User: The target is a STAS domain-containing protein from Arthrobacter, possibly just one domain of it: MSSRLKALVQMDLECSHARIEIRGSVDARNVQALYVVAKRTNAIMPGLDIFLDLKRATVLPEVMEQLLHYAEARQLPTRIDPAQSECRLSVSASAVPAQSPSALALAA

The starting binder is an antibody Fv: VH: EVQLQQSGPELVKPGASVKMSCKASGYTSTADSINWVKQSHGKSLEWIGRIFLDNGNIFYNQKFKGKATLTVDKSSRTAHMELRSLTSADSALYFCVRTGITGGGVADYWGQGTTVTVSS VL: DILLTQSPAILSVSPGERVSFSCRASQSVYLLLHWYQQRTNGSPRLVIKYATTLESGIPSRFSGSGSGTDFTLSINSVESEDIADYYCQQSLSTPWTFGGGTKLEIK

Computed backbone of the complex, before any changes:
């Protein structure tokens, strides 16, 4: 499960930027690991701009919508970050869609 | 079940302001947002902006910056939209719309709409 | 802004016929394309989410297909209760945008 999702964090502390590059498949089960990586990255310094790069990932549409919502909210899920600290997340999405057969397989 | 109850219709004069409300009941999540959508005469639907219920963060459609102001009262779970400097072009049906984790981020619950009529 | 173009503007059919509604996006919206039904004097109601997923409580005669830029909503046997305006909406990027709508009429 976790081996299907790879996260690489690249820090630019001079510009207060971080890039989290995701490769592999992102589904309802493994997206929690992505949120944990984002929380840990966010804790490195205040005011960090975090760019979530999903261009090389295949993301279930429901999960993509969750990520877009949390980026807009500037917060991570409460179960991941009970303190609800600001997390300045922006998202770049893949142009090649994953379709409903993948979603059905993950539900099984 | 989530329900969105909007305030009643408004008849106002050009140049005035109007403030309408949208009260949410049911499940509450930190990821939930209240969106506002304008439906002009005929059918045209336009997204105005959204406000997050937990922290009050706001994102506006650039077209409506300066026209609309979104606020939220967390304790009553009531969102408000104020439209200022009203003209006849602002006469429309205004919906509040919820998006949240259980709805997968889509606009899954719509209020009944608030009609604004601007007449001289 | 991502433009959504719906066609035709009006569909007139007899009960029991199959109908299809078209929505074209000016650029890829991935699978983040949703369909709404709005009956006269009613609020929009979600019918299909994520291009192909039927919303709970919506009759199985409704289906959605497509990805990227070209999307279709279909009703395989139209009933009188399906008389409404139908809108597509994208949620990939802000501002969220809607198509101009297609009116379904029953002869």
């Amino acid at each position: 499960m976790s081996s299907r999702l790879k996260a690489l964090v690249q820090m630019d502390l001079e510009c207060s930027h971080a890039r989290i590059e995701i490769r592999g498949s992102v589904d309802a089960r493994n997206v929690q690991a992505l949120y944990v990586v984002a929380k840990r990255t966010n804790a490195i310094m205040p005011g960090l701009d975090i760019f979530l790069d999903l261009k090389r990932a295949t993301v279930l549409p429901e999960v993509m919508e969750q990520l877009l919502h949390y980026a807009e909210a500037r917060q991570l899920p409460t179960r991941i970050d009970p303190a609800q600290s600001e997390c300045r997340l922006s998202v770049s999405a893949s142009a090649v869609p994953a379709q409903s057969p993948s979603a059905l397989a993950l539900a099984a | 079940e989530v329900q969105l109850q909007q305030s009643g219709p408004e008849l106002v004069k050009p140049g005035a302001s109007v403030k309408m409300s949208c009260k949410a009941s049911g499940y509450t999540s930190t990821a939930d947002s209240i969106n506002w959508v304008k439906q002009s005469h005929g059918k045209s639907l336009e997204w105005i902006g959204r406000i997050f219920l937990d922290n009050g963060n706001i994102f506006y459609n650039q077209k409506f910056k300066g026209k609309a102001t979104l606020t939220v009262d967390k304790s009553s779970r009531t969102a408000h939209m104020e439209l200022r400097s009203l003209t006849s072009a602002d006469s429309a049906l205004y919906f509040c719309v919820r998006t949240g984790i259980t709805g997968g981020g889509v606009a899954d619950y719509w209020g009944q709409g608030t009609t604004v009529t601007v007449s001289s | 802004d991502i433009l959504l173009t719906q066609s035709p503007a009006i569909l007139s059919v007899s009960p029991g016929e199959r109908v299809s509604f078209s929505c074209r996006a000016s650029q890829s919206v991935y699978l983040l394309l949703h369909w709404y039904q709005q009956r006269t004097n009613g609020s929009p109601r979600l019918v299909i989410k994520y291009a192909t997923t039927l919303e709970s409580g919506i009759p199985s005669r409704f289906s959605g297909s497509g990805s990227g830029t070209d999307f279709t909503l279909s009703i395989n046997s139209v009933e009188s209760e399906d008389i409404a305006d139908y809108y597509c909406q994208q949620s990939l990027s802000t501002p969220w945008t809607f198509g101009g709508g297609t009116k379904l009429e029953i002869k």

Where do they meet?

Model: Every structure and outcome here is a prediction, and none comes from measurement. Numbering is sequential along each chain.

The site centers on the target's helical stretch from Pro61 to Ala73 and nearby loops. VL covers the end around Pro61 and Glu65, while VH covers Tyr70, Glu72 and Ala73.

User: What does VH S33D do in CDR-H1?

Model: It ranks lower than the starting design, which remains the parent. The serine has no steady target contact, and the mutant cannot be placed reliably on the target, so contacts do not explain the loss.

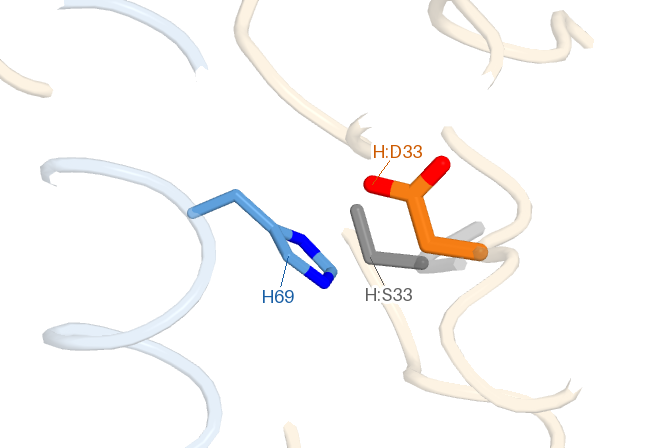
VH S33D near target His69, with the old side chain gray, the new one orange and the target blue. Here and below, any dashes link polar atoms that lie close in one sampled model; the description keeps to bonds found in a majority of the models.

User: What about VL Y30W in CDR-L1?

Model: This is a predicted gain, and the mutant becomes the parent. Tyrosine hydrogen-bonds to the target's Val59 backbone and lies against Pro61, Met64, Val96 and Pro97. Tryptophan gives up that bond and rests on Pro61, Met64 and Ala95. Its broader ring may suit this nonpolar patch well enough to offset losses elsewhere: VH Asn57 no longer bonds to target Ala73, and VL Leu31 leaves Pro97.

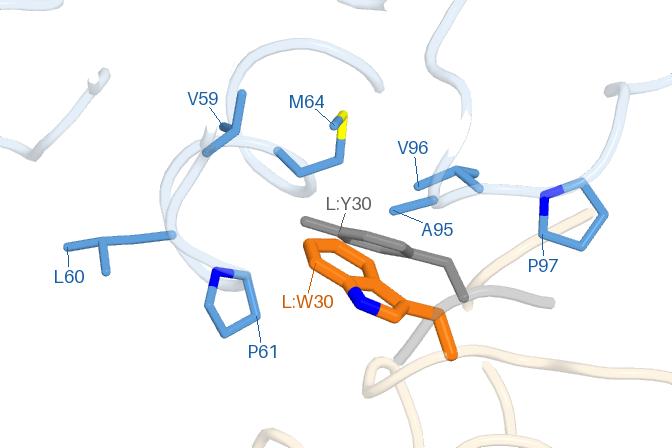
VL Y30W with target Val59, Pro61, Met64, Ala95, Val96 and Pro97.

User: And VH N55R + VL S93P, in CDR-H2 and CDR-L3?

Model: The pair ranks far higher, and both edits are carried forward. VH Asn55 hydrogen-bonds to the target's Ala73 backbone, whereas arginine reaches the backbones of Arg74, Gln84 and Ser85 and leans on Glu86. A long side chain with several donors is well suited to loop carbonyls.

The pose shifts, bringing VH Ile101 against target His69 and letting VL Tyr50 bond to Glu65. Neither serine nor proline at VL 93 makes a steady contact here. Arginine seems the likelier contributor, but the edits are not separated.

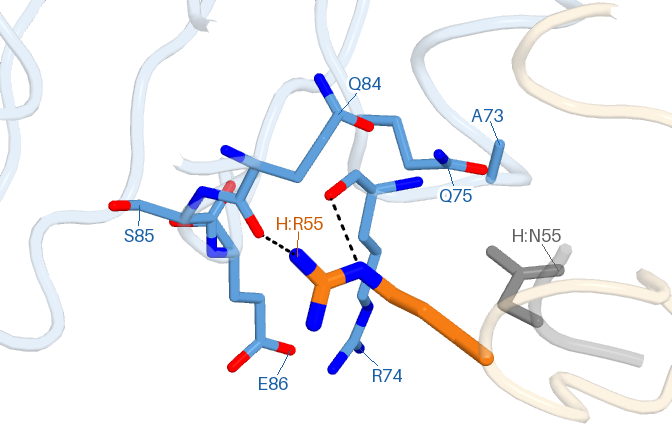
VH N55R with target Ala73, Arg74, Gln84, Ser85 and Glu86.

User: How does VL L31T fare in CDR-L1?

Model: It is predicted to be harmless but no improvement, so the parent keeps leucine. Contact with target Pro61 gives way to contact with Pro97, plausibly an even trade.

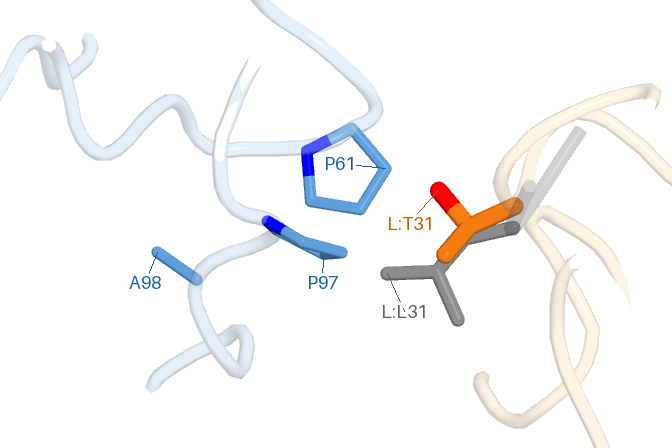
VL L31T with target Pro61, Pro97 and Ala98.

User: What happens with VH R50G in CDR-H2?

Model: There is a large predicted loss, and arginine stays. Glycine has no side chain to replace the salt bridge to target Glu72. The binder also shifts, losing hydrogen bonds from VH Thr30 to target Thr78 and from VH Arg55 to Arg74, though other contacts form. The charge pair probably helps anchor the pose.

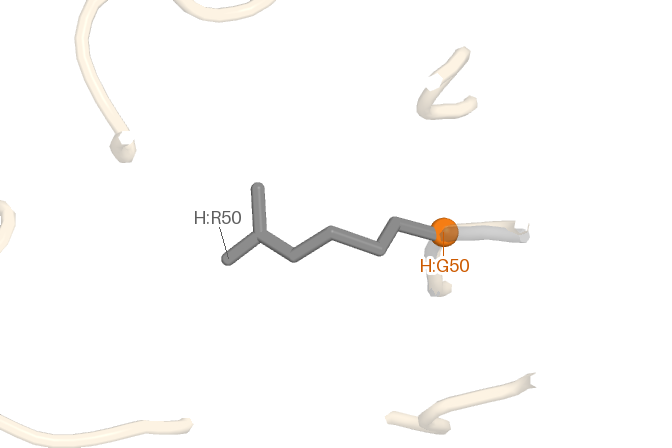
VH R50G, with the old binder laid onto the new pose and no target residue close enough to draw.

User: What about VH T102D in CDR-H3?

Model: It ranks far lower than the parent and is dropped. Threonine's backbone hydrogen-bonds to target Gln66, while aspartate only grazes Tyr70. VH Ile101 also leaves Gln66, and VL Tyr50 loses its bond to Glu65. Aspartate may unsettle the loop, and its charge may be unwelcome near this glutamate-rich helix.

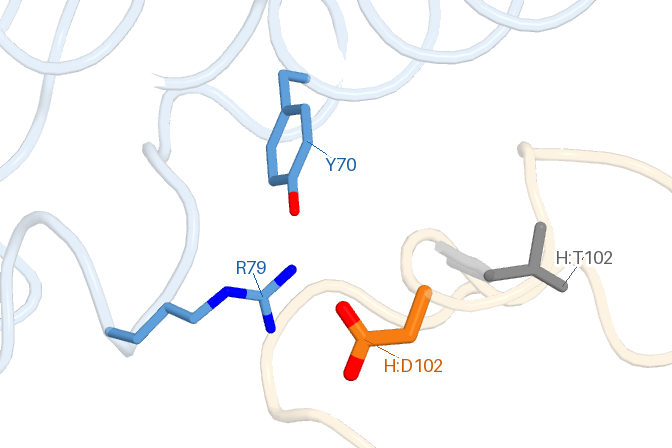
VH T102D with target Tyr70 and Arg79.

User: And VH I101F + VL Y50W, in CDR-H3 and CDR-L2?

Model: Together they are predicted to be harmful, so neither is kept. VH Ile101 fits against target Gln66, His69 and Tyr70, but phenylalanine retains only Tyr70. At VL 50, tryptophan preserves tyrosine's packing against Pro61, Glu62 and Glu65 and its hydrogen bond to Glu65. VH Thr30 loses its bond to Thr78. The contacts cast more suspicion on the VH edit, without isolating it.

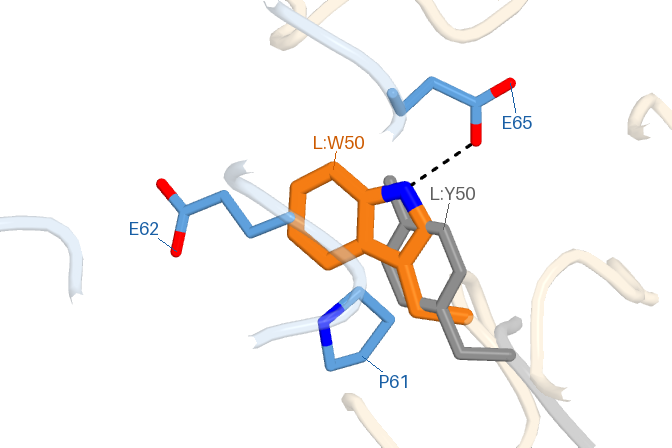
VL Y50W with target Pro61, Glu62 and Glu65.

User: How does VH S33R + I101Y compare?

Model: This mutant ranks far lower, leaving the parent unchanged. Arginine presses against target His69, which serine only brushes, but tyrosine holds none of isoleucine's contacts. In the shifted pose, VH Ala31 loses its hold on target His69 and Tyr70, and VH Phe52 leaves Glu72. Either larger side chain could be crowding the helix.

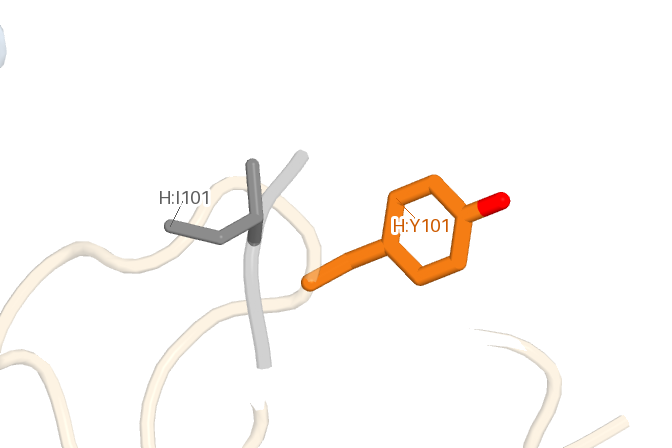
VH I101Y, with the old binder laid onto the new pose and no target residue near enough to show.

User: What does VH G104A do in CDR-H3?

Model: It brings a large predicted loss and is set aside. Glycine skims target Ala28, Glu62, Val63 and Gln66. Alanine instead settles against His69, while VH Arg55 loses its bond to Arg74. The loop may need glycine's small size or backbone freedom.

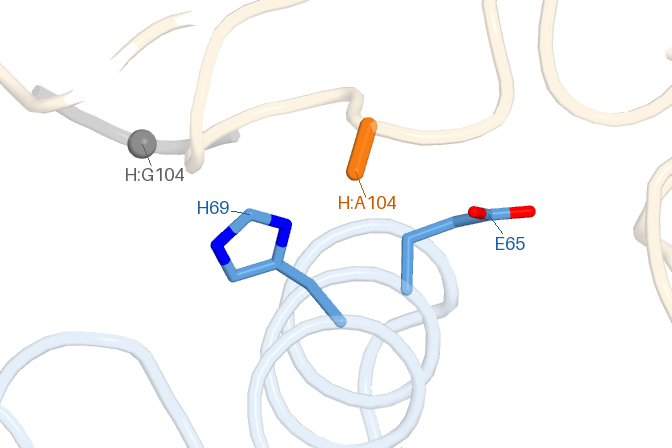
VH G104A with target Glu65 and His69, the old binder laid onto the new pose.

User: What about VH S33R alone?

Model: It is predicted to be very harmful, so serine stays. Arginine turns a faint touch on target His69 into packing and a hydrogen bond, and adds a salt bridge to Glu72. However, the pose moves: VH Ala31 leaves Tyr70, and VH Arg55 loses its bonds to Arg74 and Ser85. The local contacts apparently come at the expense of the wider fit. This edit could also account for the loss with S33R + I101Y, leaving tyrosine's own effect uncertain.

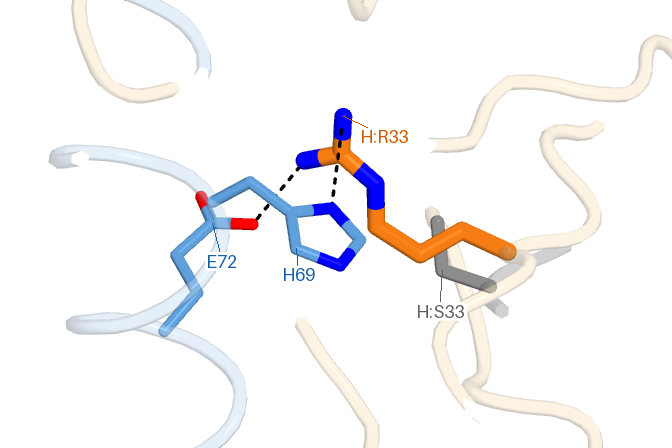
VH S33R with target His69 and Glu72.

User: And VH V106Y in CDR-H3?

Model: The mutant ranks far lower and is discarded. Valine sits against target Glu65 and His69, whereas tyrosine scarcely reaches Glu62. As the binder shifts, VH Ile101 leaves Gln66 and VL Tyr50 loses its bond to Glu65. The ring is probably too bulky for this space.

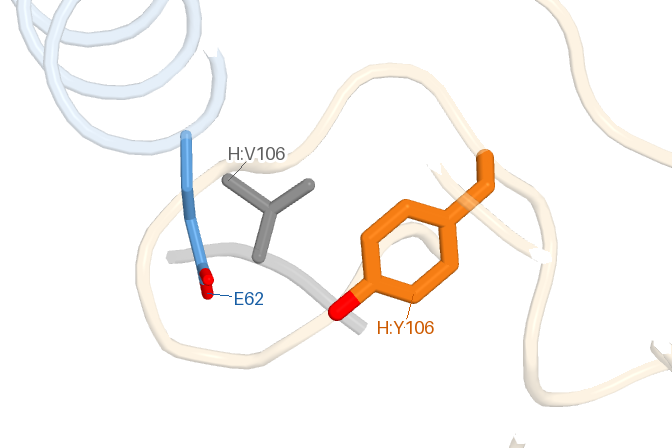
VH V106Y with target Glu62, the old binder laid onto the new pose.

User: What comes of VH T30H + I101W, in CDR-H1 and CDR-H3?

Model: The result is a large predicted loss, and the parent stands. Histidine reduces threonine's hydrogen bond with target Thr78 to a faint touch. Tryptophan keeps isoleucine's contact with Gln66 but loses His69 and Tyr70. Both positions give something up, so the blame cannot be assigned.

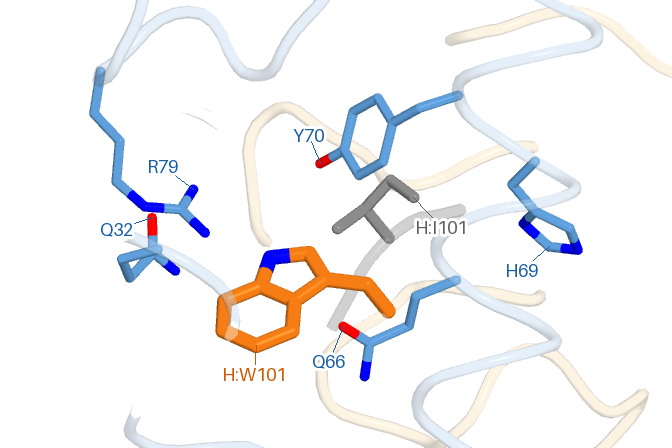
VH I101W with target Gln32, Gln66, His69, Tyr70 and Arg79.

User: How about VH I101P?

Model: It ranks about level with the parent, which keeps isoleucine. Proline retains target His69 and Tyr70 but not Gln66. The shifted pose costs VL Tyr50 its bond to Glu65 and brings VL Leu92 onto Pro97. A compact nonpolar residue seems sufficient here.

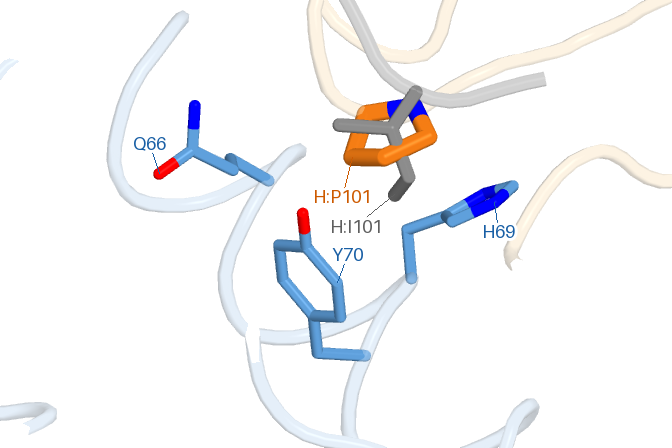
VH I101P with target Gln66, His69 and Tyr70.

User: And VH V106I?

Model: This edit is predicted to be helpful and joins the parent. Isoleucine keeps valine's contact with target Glu65 and exchanges His69 for Gln66. The pose adjusts, with VL Leu92 meeting Pro97 and VH Thr30 losing its bond to Thr78. One extra carbon may improve the fit against the helix without tyrosine's bulk.

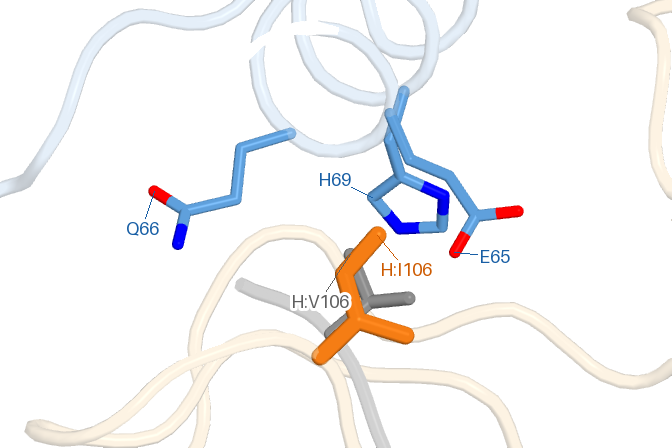
VH V106I with target Glu65, Gln66 and His69, the old binder laid onto the new pose.

User: What about VH F52Q + VL T94I, in CDR-H2 and CDR-L3?

Model: The pair ranks far lower and is not kept. Phenylalanine spans target His69, Glu72 and Ala73, while glutamine merely brushes Gln75. At VL 94, isoleucine rests against Glu72, which threonine only grazes. The pose shifts, and despite some new contacts, VH Ala31 loses His69 and Tyr70 and VH Asp54 loses its bond to Gln75. Removing the ring is a plausible cause, though neither edit appears alone.

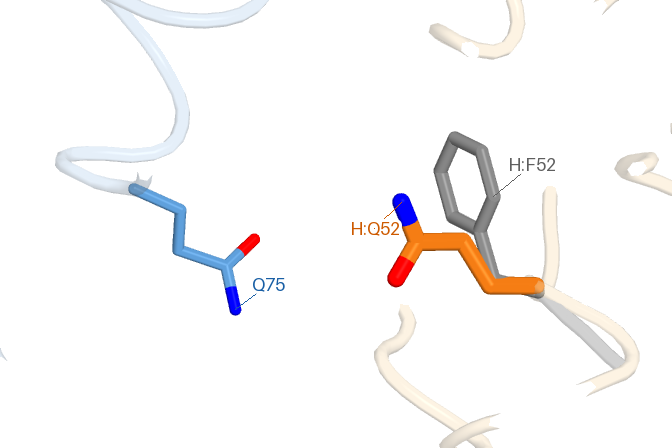
VH F52Q with target Gln75, the old binder laid onto the new pose.

User: Which design is best overall?

Model: It carries VH N55R + V106I and VL Y30W + S93P, and ranks far higher than the start, with a confidently predicted interface: VH: EVQLQQSGPELVKPGASVKMSCKASGYTSTADSINWVKQSHGKSLEWIGRIFLDRGNIFYNQKFKGKATLTVDKSSRTAHMELRSLTSADSALYFCVRTGITGGGIADYWGQGTTVTVSS VL: DILLTQSPAILSVSPGERVSFSCRASQSVWLLLHWYQQRTNGSPRLVIKYATTLESGIPSRFSGSGSGTDFTLSINSVESEDIADYYCQQSLPTPWTFGGGTKLEIK

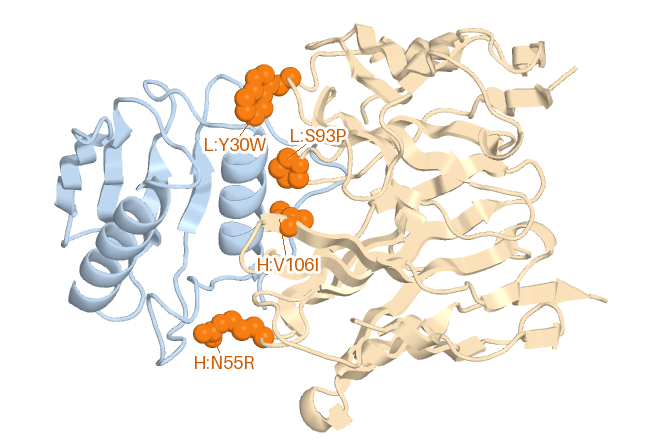
The final complex, with the target pale blue, the binder pale orange and side chains that differ from the start as orange spheres.

User: What does this target want from a binder?

Model: The predictions favor tryptophan at VL 30 on the nonpolar patch of target Pro61, Met64 and Ala95, and arginine at VH 50 paired with Glu72. Paired edits also point, less directly, to VH Arg55 donating hydrogen bonds to the target's loop backbones and VH Phe52 covering His69, Glu72 and Ala73. VL Tyr50 and Ser91 supply hydrogen bonds to target Glu65.

Along the helix, the predictions favor compact nonpolar side chains: isoleucine at VH 106, and isoleucine or proline at VH 101. They support keeping VH Ser33, Thr102 and Gly104, and avoiding either charge at VH 33, aspartate at VH 102 and tyrosine at VH 106. Aromatic rings at VH 101 are also suspect, although they appear only alongside other edits.